# Mutating a nanobody against a bacterial 3-hydroxyacyl-CoA dehydrogenase

The target is a bacterial 3-hydroxyacyl-CoA dehydrogenase, a type of enzyme known from fatty acid metabolism. The binding site is mostly loops and helices, including a methionine-rich stretch.

Target sequence: MKIQGKVIVVTGGASGLGAATATHLVEQGVKVILVDMNQEQGNALQQQLGEQAEFVQLDVTDEQAVEAFFNHVENKYGQLNGLVNCAGIAPSAKVLGRNGIHELAMFQKVLNINVSGTFNMLRFAAALIAKYELQTDEEERGVIVNTASVAAFDGQIGQTAYSASKGAVVAMTLPLARELAREAIRVMTIAPGIMETPMLKGMPQNVQDALGQMVPFPPRLAKPQEFAQLVGHIFENSYLNGEVIRLDGAIRMAPK

Starting nanobody: QVQLVEYGGGSVQAGGYLRLSCVASGSIFPFDIRGWYRQAPGKERELVASITIDGNTNYADSVKGRFTISRDNAKNTVYLQMNSLKPEDTAVYYCAALAISGSYSDYWGQGTQVTVSS

This is the structural model for those sequences.
Amino acid sequence: MKIQGKVIVVTGGASGLGAATATHLVEQGVKVILVDMNQEQGNALQQQLGEQAEFVQLDVTDEQAVEAFFNHVENKYGQLNGLVNCAGIAPSAKVLGRNGIHELAMFQKVLNINVSGTFNMLRFAAALIAKYELQTDEEERGVIVNTASVAAFDGQIGQTAYSASKGAVVAMTLPLARELAREAIRVMTIAPGIMETPMLKGMPQNVQDALGQMVPFPPRLAKPQEFAQLVGHIFENSYLNGEVIRLDGAIRMAPK
Amino acid sequence: QVQLVEYGGGSVQAGGYLRLSCVASGSIFPFDIRGWYRQAPGKERELVASITIDGNTNYADSVKGRFTISRDNAKNTVYLQMNSLKPEDTAVYYCAALAISGSYSDYWGQGTQVTVSS
């Protein structure tokens, strides 16, 4: 779809992939609503992006707060045309760790944020997108883009909860795409590999280079802007639907 | 949610010492890498020290031999022992945590001021 002038929500939008995605979409003339728990980072990015961005502090797992948020979107913008789910957590824990047996509560928390939070956002987003009145030259109402990980496929030691959660995001892609097709809504999933982060960029160059050598090509960490470019392409390429794209430089993660 | 909170900042005379700590609440599991960063006024944030889950450490050249990073995985806490402090060490000190796997989740504290007067 043509995205200039459209309204898109980005979760996890205060940092990382979400922030890069929001920045890219604003540059393309999109009105972006950023949601995140981090008020200070969210406000800072809103100020940086200007009037094309709005930040809202939101817990994606809070059912009433998310419903109220989409009512706010409808009241203020009158439409919604996309959702990019970048919110998630990735704690590492072994089943049999130094501190004992893996806590079930942590496993459940990972699933609740990464899976239930993704679904909670998309179920309300889909309802609002479905209300969009197609113009004469338009064929689709919107796009939902979810974030998985290569850990859904190449999970490492300590990633059981994270891999399970991202496997669930992969798995729900096709049934969502099939179900929402009648509403002219596409559903896509991106599975990123190893991304550059502010903490990794602060590390010595030899550490960064060693991580980059794990990637067949290009032999470096991926940039968040490369994720954002793929999101933009998914919005513009109407035949991408019901699929999972690995964005990983052909990495296959070692066991540890 | 994971929240990182720094403790132990303050003012000290040159040659003195401080011990910073950082507790990660809302997570019962250790992170792959813990670190301390600092930002002086008008400068970019820079790495001070890092420590992996296995205990491997890395230090900025400006602090080697004076600062020691350690971690207590059971308490989900990282420490920075700062000895022989210099006025050049004056900065806001941030703790950070990294989960290597996946969603690019750096976690950062709000920072604690360290002031070293001459």

No binder here has been made or tested, and all structures and binding effects are predictions. Numbering is sequential along each chain rather than by an antibody scheme. Every mutation is in the binder.

## 1. G26N and L98N

Should G26N with L98N be avoided?

Prediction: No, the pair boosts binding.

In CDR3, L98 packs against target M199 and L200, whereas N98 hydrogen-bonds to target T197. CDR1 position 26 only grazes the target with either residue. The new polar contact is a plausible cause, though neither mutation is tested alone. Both enter the running best.

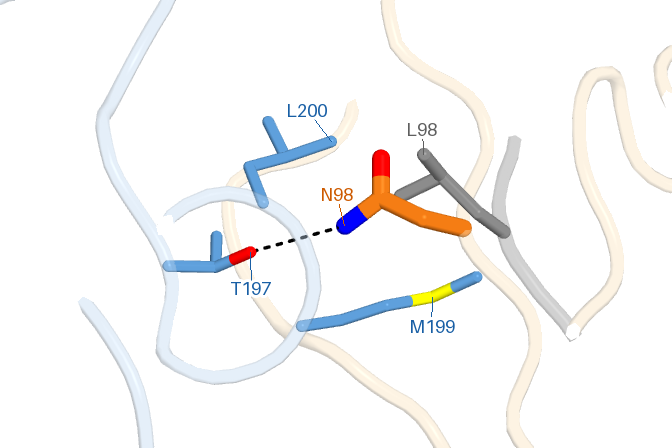
L98N is shown near target T197, M199 and L200, with the old side chain gray, the new one orange and target residues blue. Each close-up shows one of several predicted models, with close polar atoms joined by dashes; only those that persist from model to model count as bonds in the text.

## 2. F29L and S101Q

Is the mutant with F29L and S101Q an improvement or a regression over the running best?

Prediction: Neither; it binds about equally well.

In CDR1, the smaller L29 keeps target P91 and swaps target M106 for S92. In CDR3, Q101 replaces serine's hydrogen bond to target Q156 with packing on Q156 and M253. The exchanges seem to balance, and neither mutation is kept.

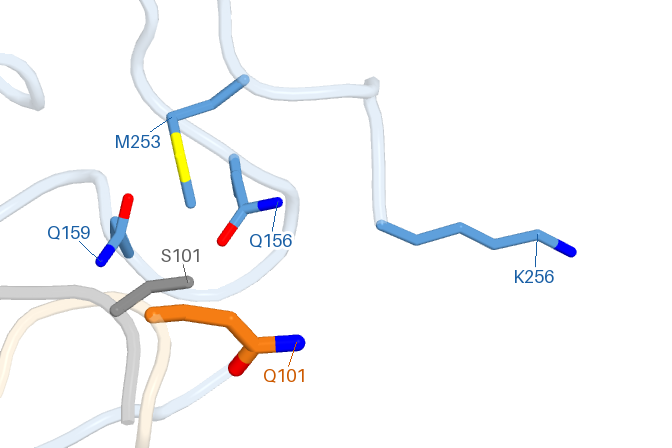
S101Q is shown with target Q156, Q159, M253 and K256.

## 3. G102P, Y104R, S105K and D106G

Are G102P, Y104R, S105K and D106G together likely to strengthen binding?

Prediction: No, they probably weaken it greatly.

No reliable bound structure emerges, and the set is discarded. The original CDR3 residues all form hydrogen bonds: G102 to target Y162, Y104 to target S149 and P192, S105 to target S15, and D106 to target T197 and M199. Proline lacks a backbone NH, and arginine puts charge where tyrosine meets target L17 and M195, but no single mutation can be blamed.

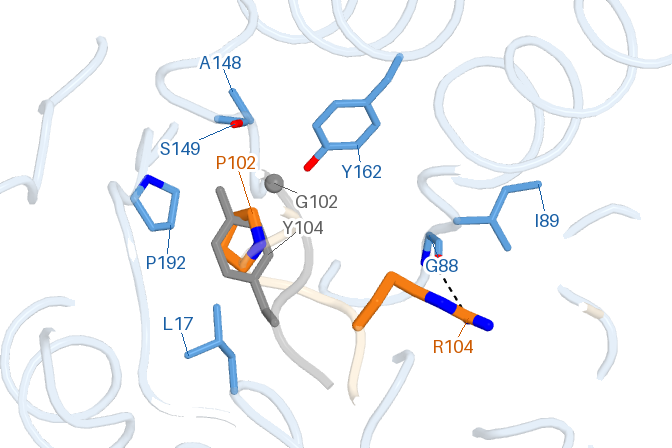
Y104R and G102P are shown with target residues including L17, S149, Y162 and P192.

## 4. F29Y and A99V

Is F29Y with A99V an upgrade?

Prediction: No, more of a sidegrade for binding.

Like leucine before it, Y29 packs on target P91 and S92 and gives up M106. In CDR3, A99 rests against target A90, which the bulkier valine only brushes. The added bulk appears to buy little, and the running best stands.

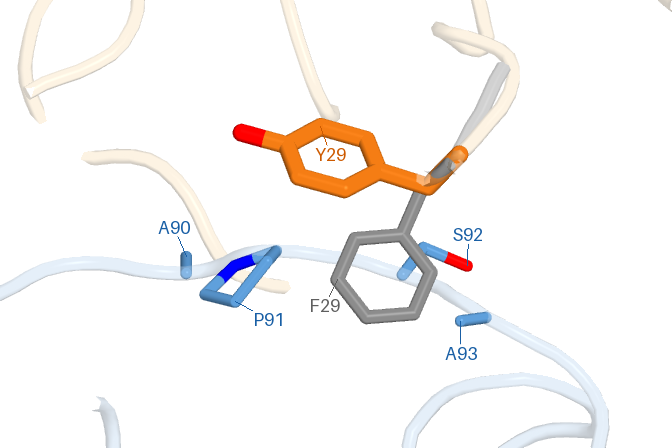
F29Y is shown near target A90, P91, S92 and A93, with the old binder laid onto the new pose.

## 5. Y104F

True or false: compared with the running best, Y104F changes binding very little.

Prediction: True.

Removing the hydroxyl costs hydrogen bonds to target S149 and the P192 backbone. The ring still packs on target L17, S149, P192 and M195, and adds T147. This suggests that the ring matters more than its hydroxyl. Tyrosine stays.

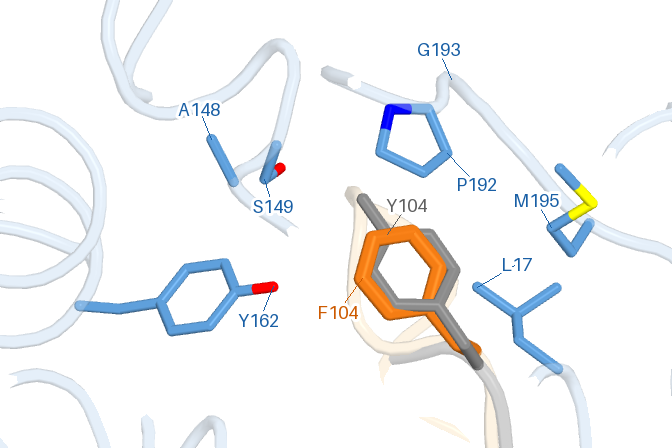
Y104F is shown with target residues including L17, S149, P192 and M195.

## 6. S105K

How does S105K look for binding?

Prediction: Promising; binding improves.

Serine's hydrogen bond to target S15 gives way to glancing contacts with target S15, G16, D36, G88 and T197. Such light contacts explain little, although attraction between lysine and the acidic D36 may help. K105 joins the running best.

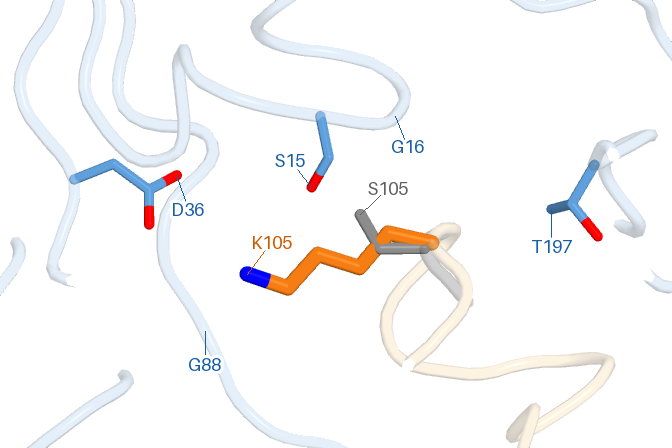
S105K is shown with target S15, G16, D36, G88 and T197.

## 7. I33F

Should I33F be avoided?

Prediction: Yes, binding drops.

Both side chains at this CDR1 position pack on target M199 and M203, so the contacts do not explain the decline. A rigid ring may fit these methionines less comfortably than a compact, branched chain. Isoleucine stays.

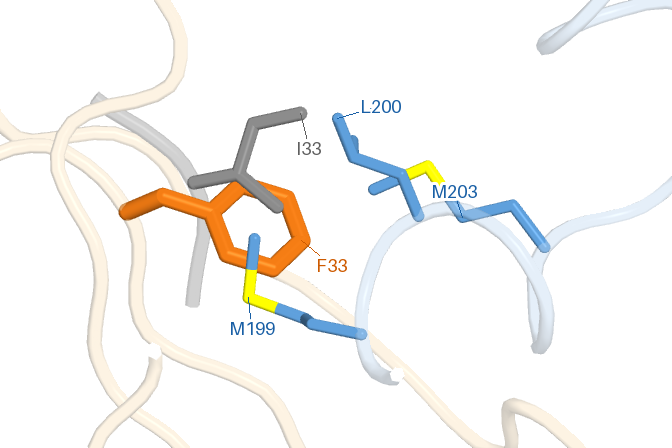
I33F is shown with target M199, L200 and M203.

## 8. Y104Q and D106V

Is the mutant with Y104Q and D106V an improvement or a regression?

Prediction: A large regression in binding.

The complex can no longer be modelled reliably. Glutamine removes the ring that lies against target L17, P192 and M195. Valine has no side-chain oxygen to reproduce aspartate's hydrogen bonds to target T197 and the M199 backbone. Either loss could be responsible, and both mutations are dropped.

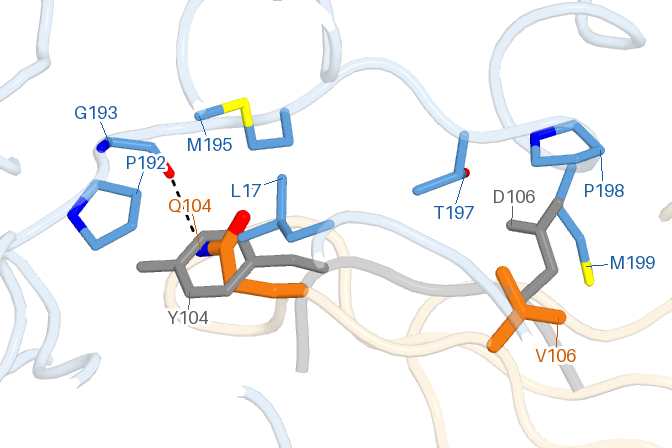
Y104Q and D106V are shown with target residues including L17, P192, M195, T197 and M199.

## 9. A96W and K105N

Are A96W and K105N likely to strengthen binding?

Prediction: No, they probably weaken it severely.

Again, no trustworthy binding arrangement appears. A96, at the base of CDR3, sits against target M199, where tryptophan may not fit. N105 also gives up lysine's charge near target D36. The effects cannot be separated, and neither mutation is kept.

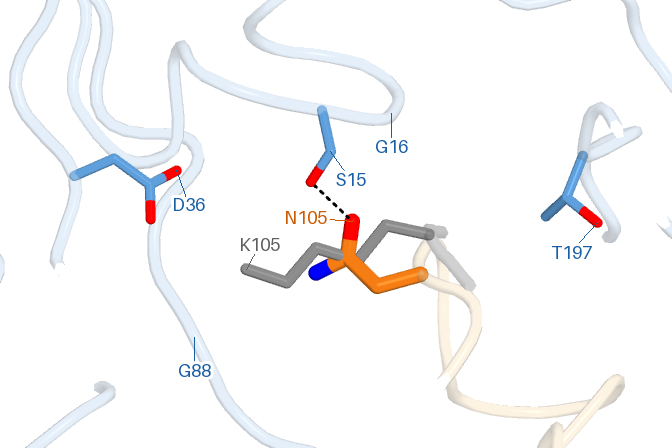
K105N is shown with target S15, G16, D36, G88 and T197.

## 10. I28T, N98L, G102T and K105S

Is the combination of I28T, N98L, G102T and K105S an upgrade?

Prediction: No, a downgrade in binding.

In CDR1, T28 loosens isoleucine's contact with target M106. L98 keeps target L200 but loses the hydrogen bond to T197. T102 trades a backbone hydrogen bond to target Y162 for packing on A90 and Y162, while S105 only grazes target S15. Undoing the helpful S105K probably contributes. The set is discarded.

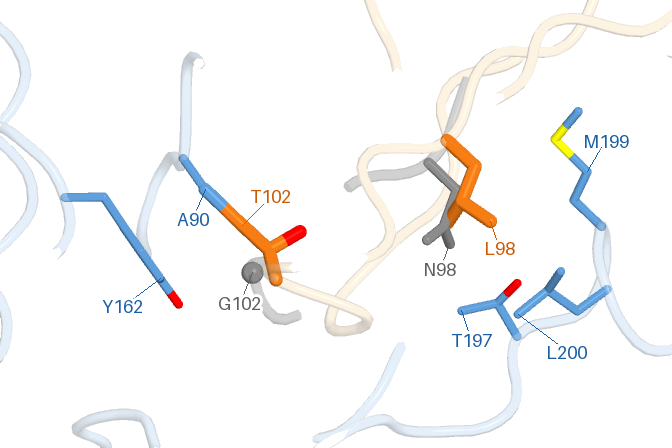
N98L and G102T are shown with target A90, Y162, T197, M199 and L200.

## 11. N26G, I28T, F29Y and A99N

True or false: together, N26G, I28T, F29Y and A99N change binding very little.

Prediction: False; binding improves.

N99 replaces alanine's packing on target A90 with a hydrogen bond to its backbone. T28 only skims target E103 and M106, and Y29 retains just target S92 from phenylalanine's broader contacts. Position 26 has no lasting contact either way. An amide suits exposed backbone, so N99 may be the cause, but it is not isolated. All four are carried forward.

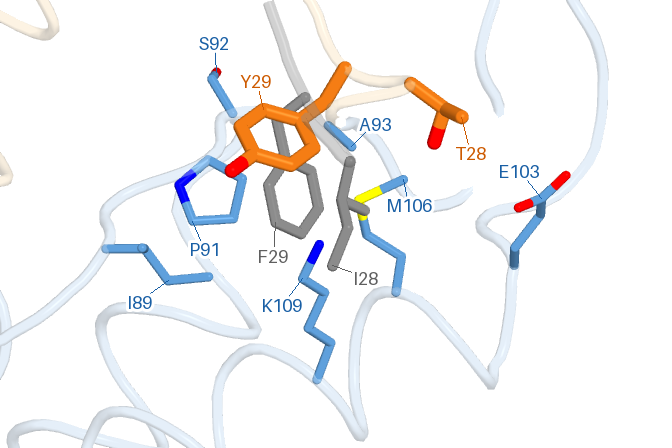
F29Y and I28T are shown with target residues including P91, S92, A93 and M106.

## 12. G102V

How does G102V look for binding?

Prediction: Promising, with stronger binding.

Glycine's backbone hydrogen bond to target Y162 is exchanged for packing on A90 and Y162. Binder Y29 also gains a backbone hydrogen bond with target S92, and binder S103 one to the target M195 backbone. Valine probably fills space that glycine leaves empty. Threonine reaches the same partners in mutant 10, where other mutations obscure its effect. V102 enters the running best.

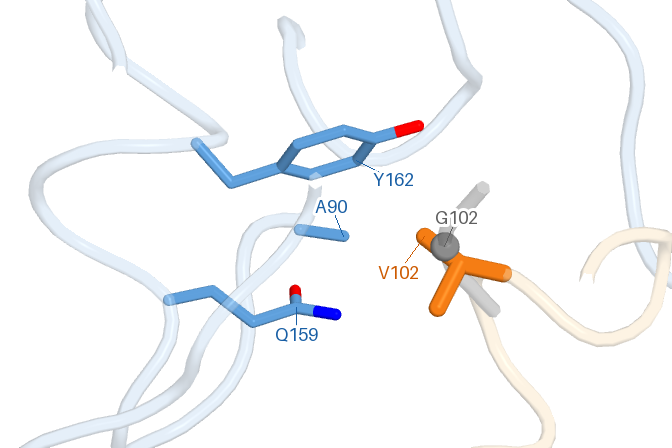
G102V is shown with target A90, Q159 and Y162.

## 13. R34M and K105S

Should R34M with K105S be avoided?

Prediction: Yes, binding declines.

CDR1 position 34 only brushes target M199 before and after, and position 105 stays in light contact. Elsewhere, framework contacts grow, while binder Y29 loses target I157 and binder I33 loses target L211. Both mutations remove a positive charge, and the decline fits the earlier preference for K105, though R34M may contribute. Neither is kept.

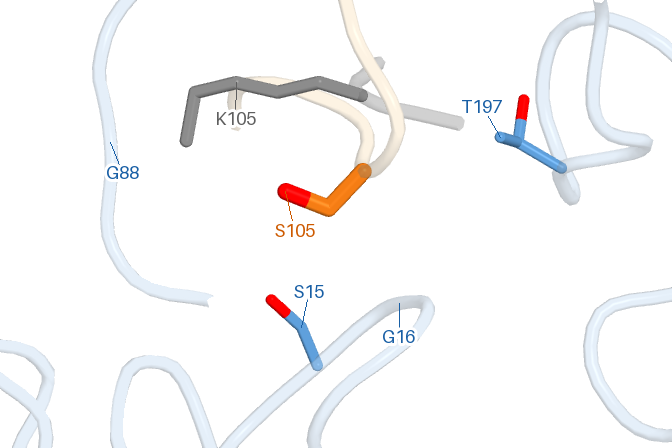
K105S is shown with target S15, G16, G88 and T197.

## 14. A97D

Is the A97D mutant an improvement or a regression over the running best?

Prediction: A large regression in binding.

Either residue at this CDR3 position makes only marginal contact with target M199. However, binder V2, S27 and Y29 lose contacts with target P91 and S92, despite some new contacts in CDR3. A charge at the loop's base may be poorly accommodated and shift neighboring loops. Alanine stays.

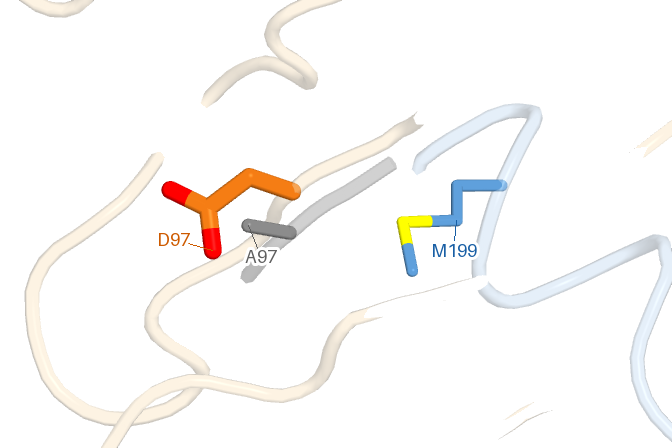
A97D is shown with target M199.

## What this target wants from a binder

The overall best is mutant 12, predicted to bind far better than the start. It carries I28T, F29Y, L98N, A99N, G102V and S105K.

Final nanobody: QVQLVEYGGGSVQAGGYLRLSCVASGSTYPFDIRGWYRQAPGKERELVASITIDGNTNYADSVKGRFTISRDNAKNTVYLQMNSLKPEDTAVYYCAANNISVSYKDYWGQGTQVTVSS

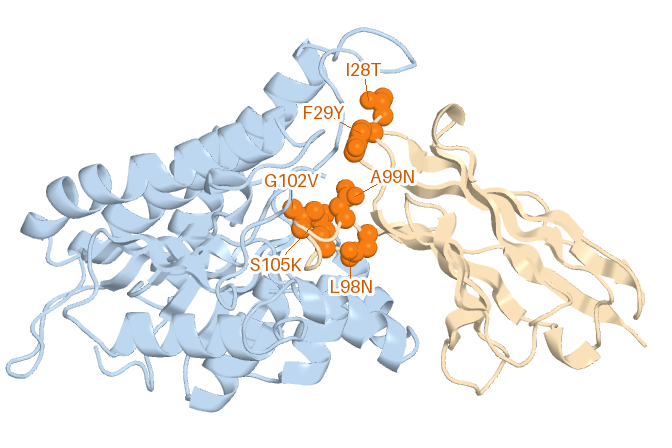
The final complex is shown with the target pale blue, the binder pale orange and side chains that differ from the start as orange spheres.

The predictions favor a binder that surrounds target M199, here with I33, Y37, A96, N98, D106 and W108. In CDR3, they favor an aromatic ring at 104 against target L17, P192 and M195, valine at 102 against target A90 and Y162, and lysine at 105. D106 supplies hydrogen bonds to target T197 and M199. Asparagines at 98 and 99 look useful, although each arrives with other mutations. CDR1 holds target S92 mainly through backbone hydrogen bonds, and position 29 appears to tolerate several sizeable side chains.

The predictions argue against phenylalanine at binder position 33 and, strongly, aspartate at 97. With less certainty about the individual mutations, they also discourage bulk at 96 and replacing the ring at 104 together with D106.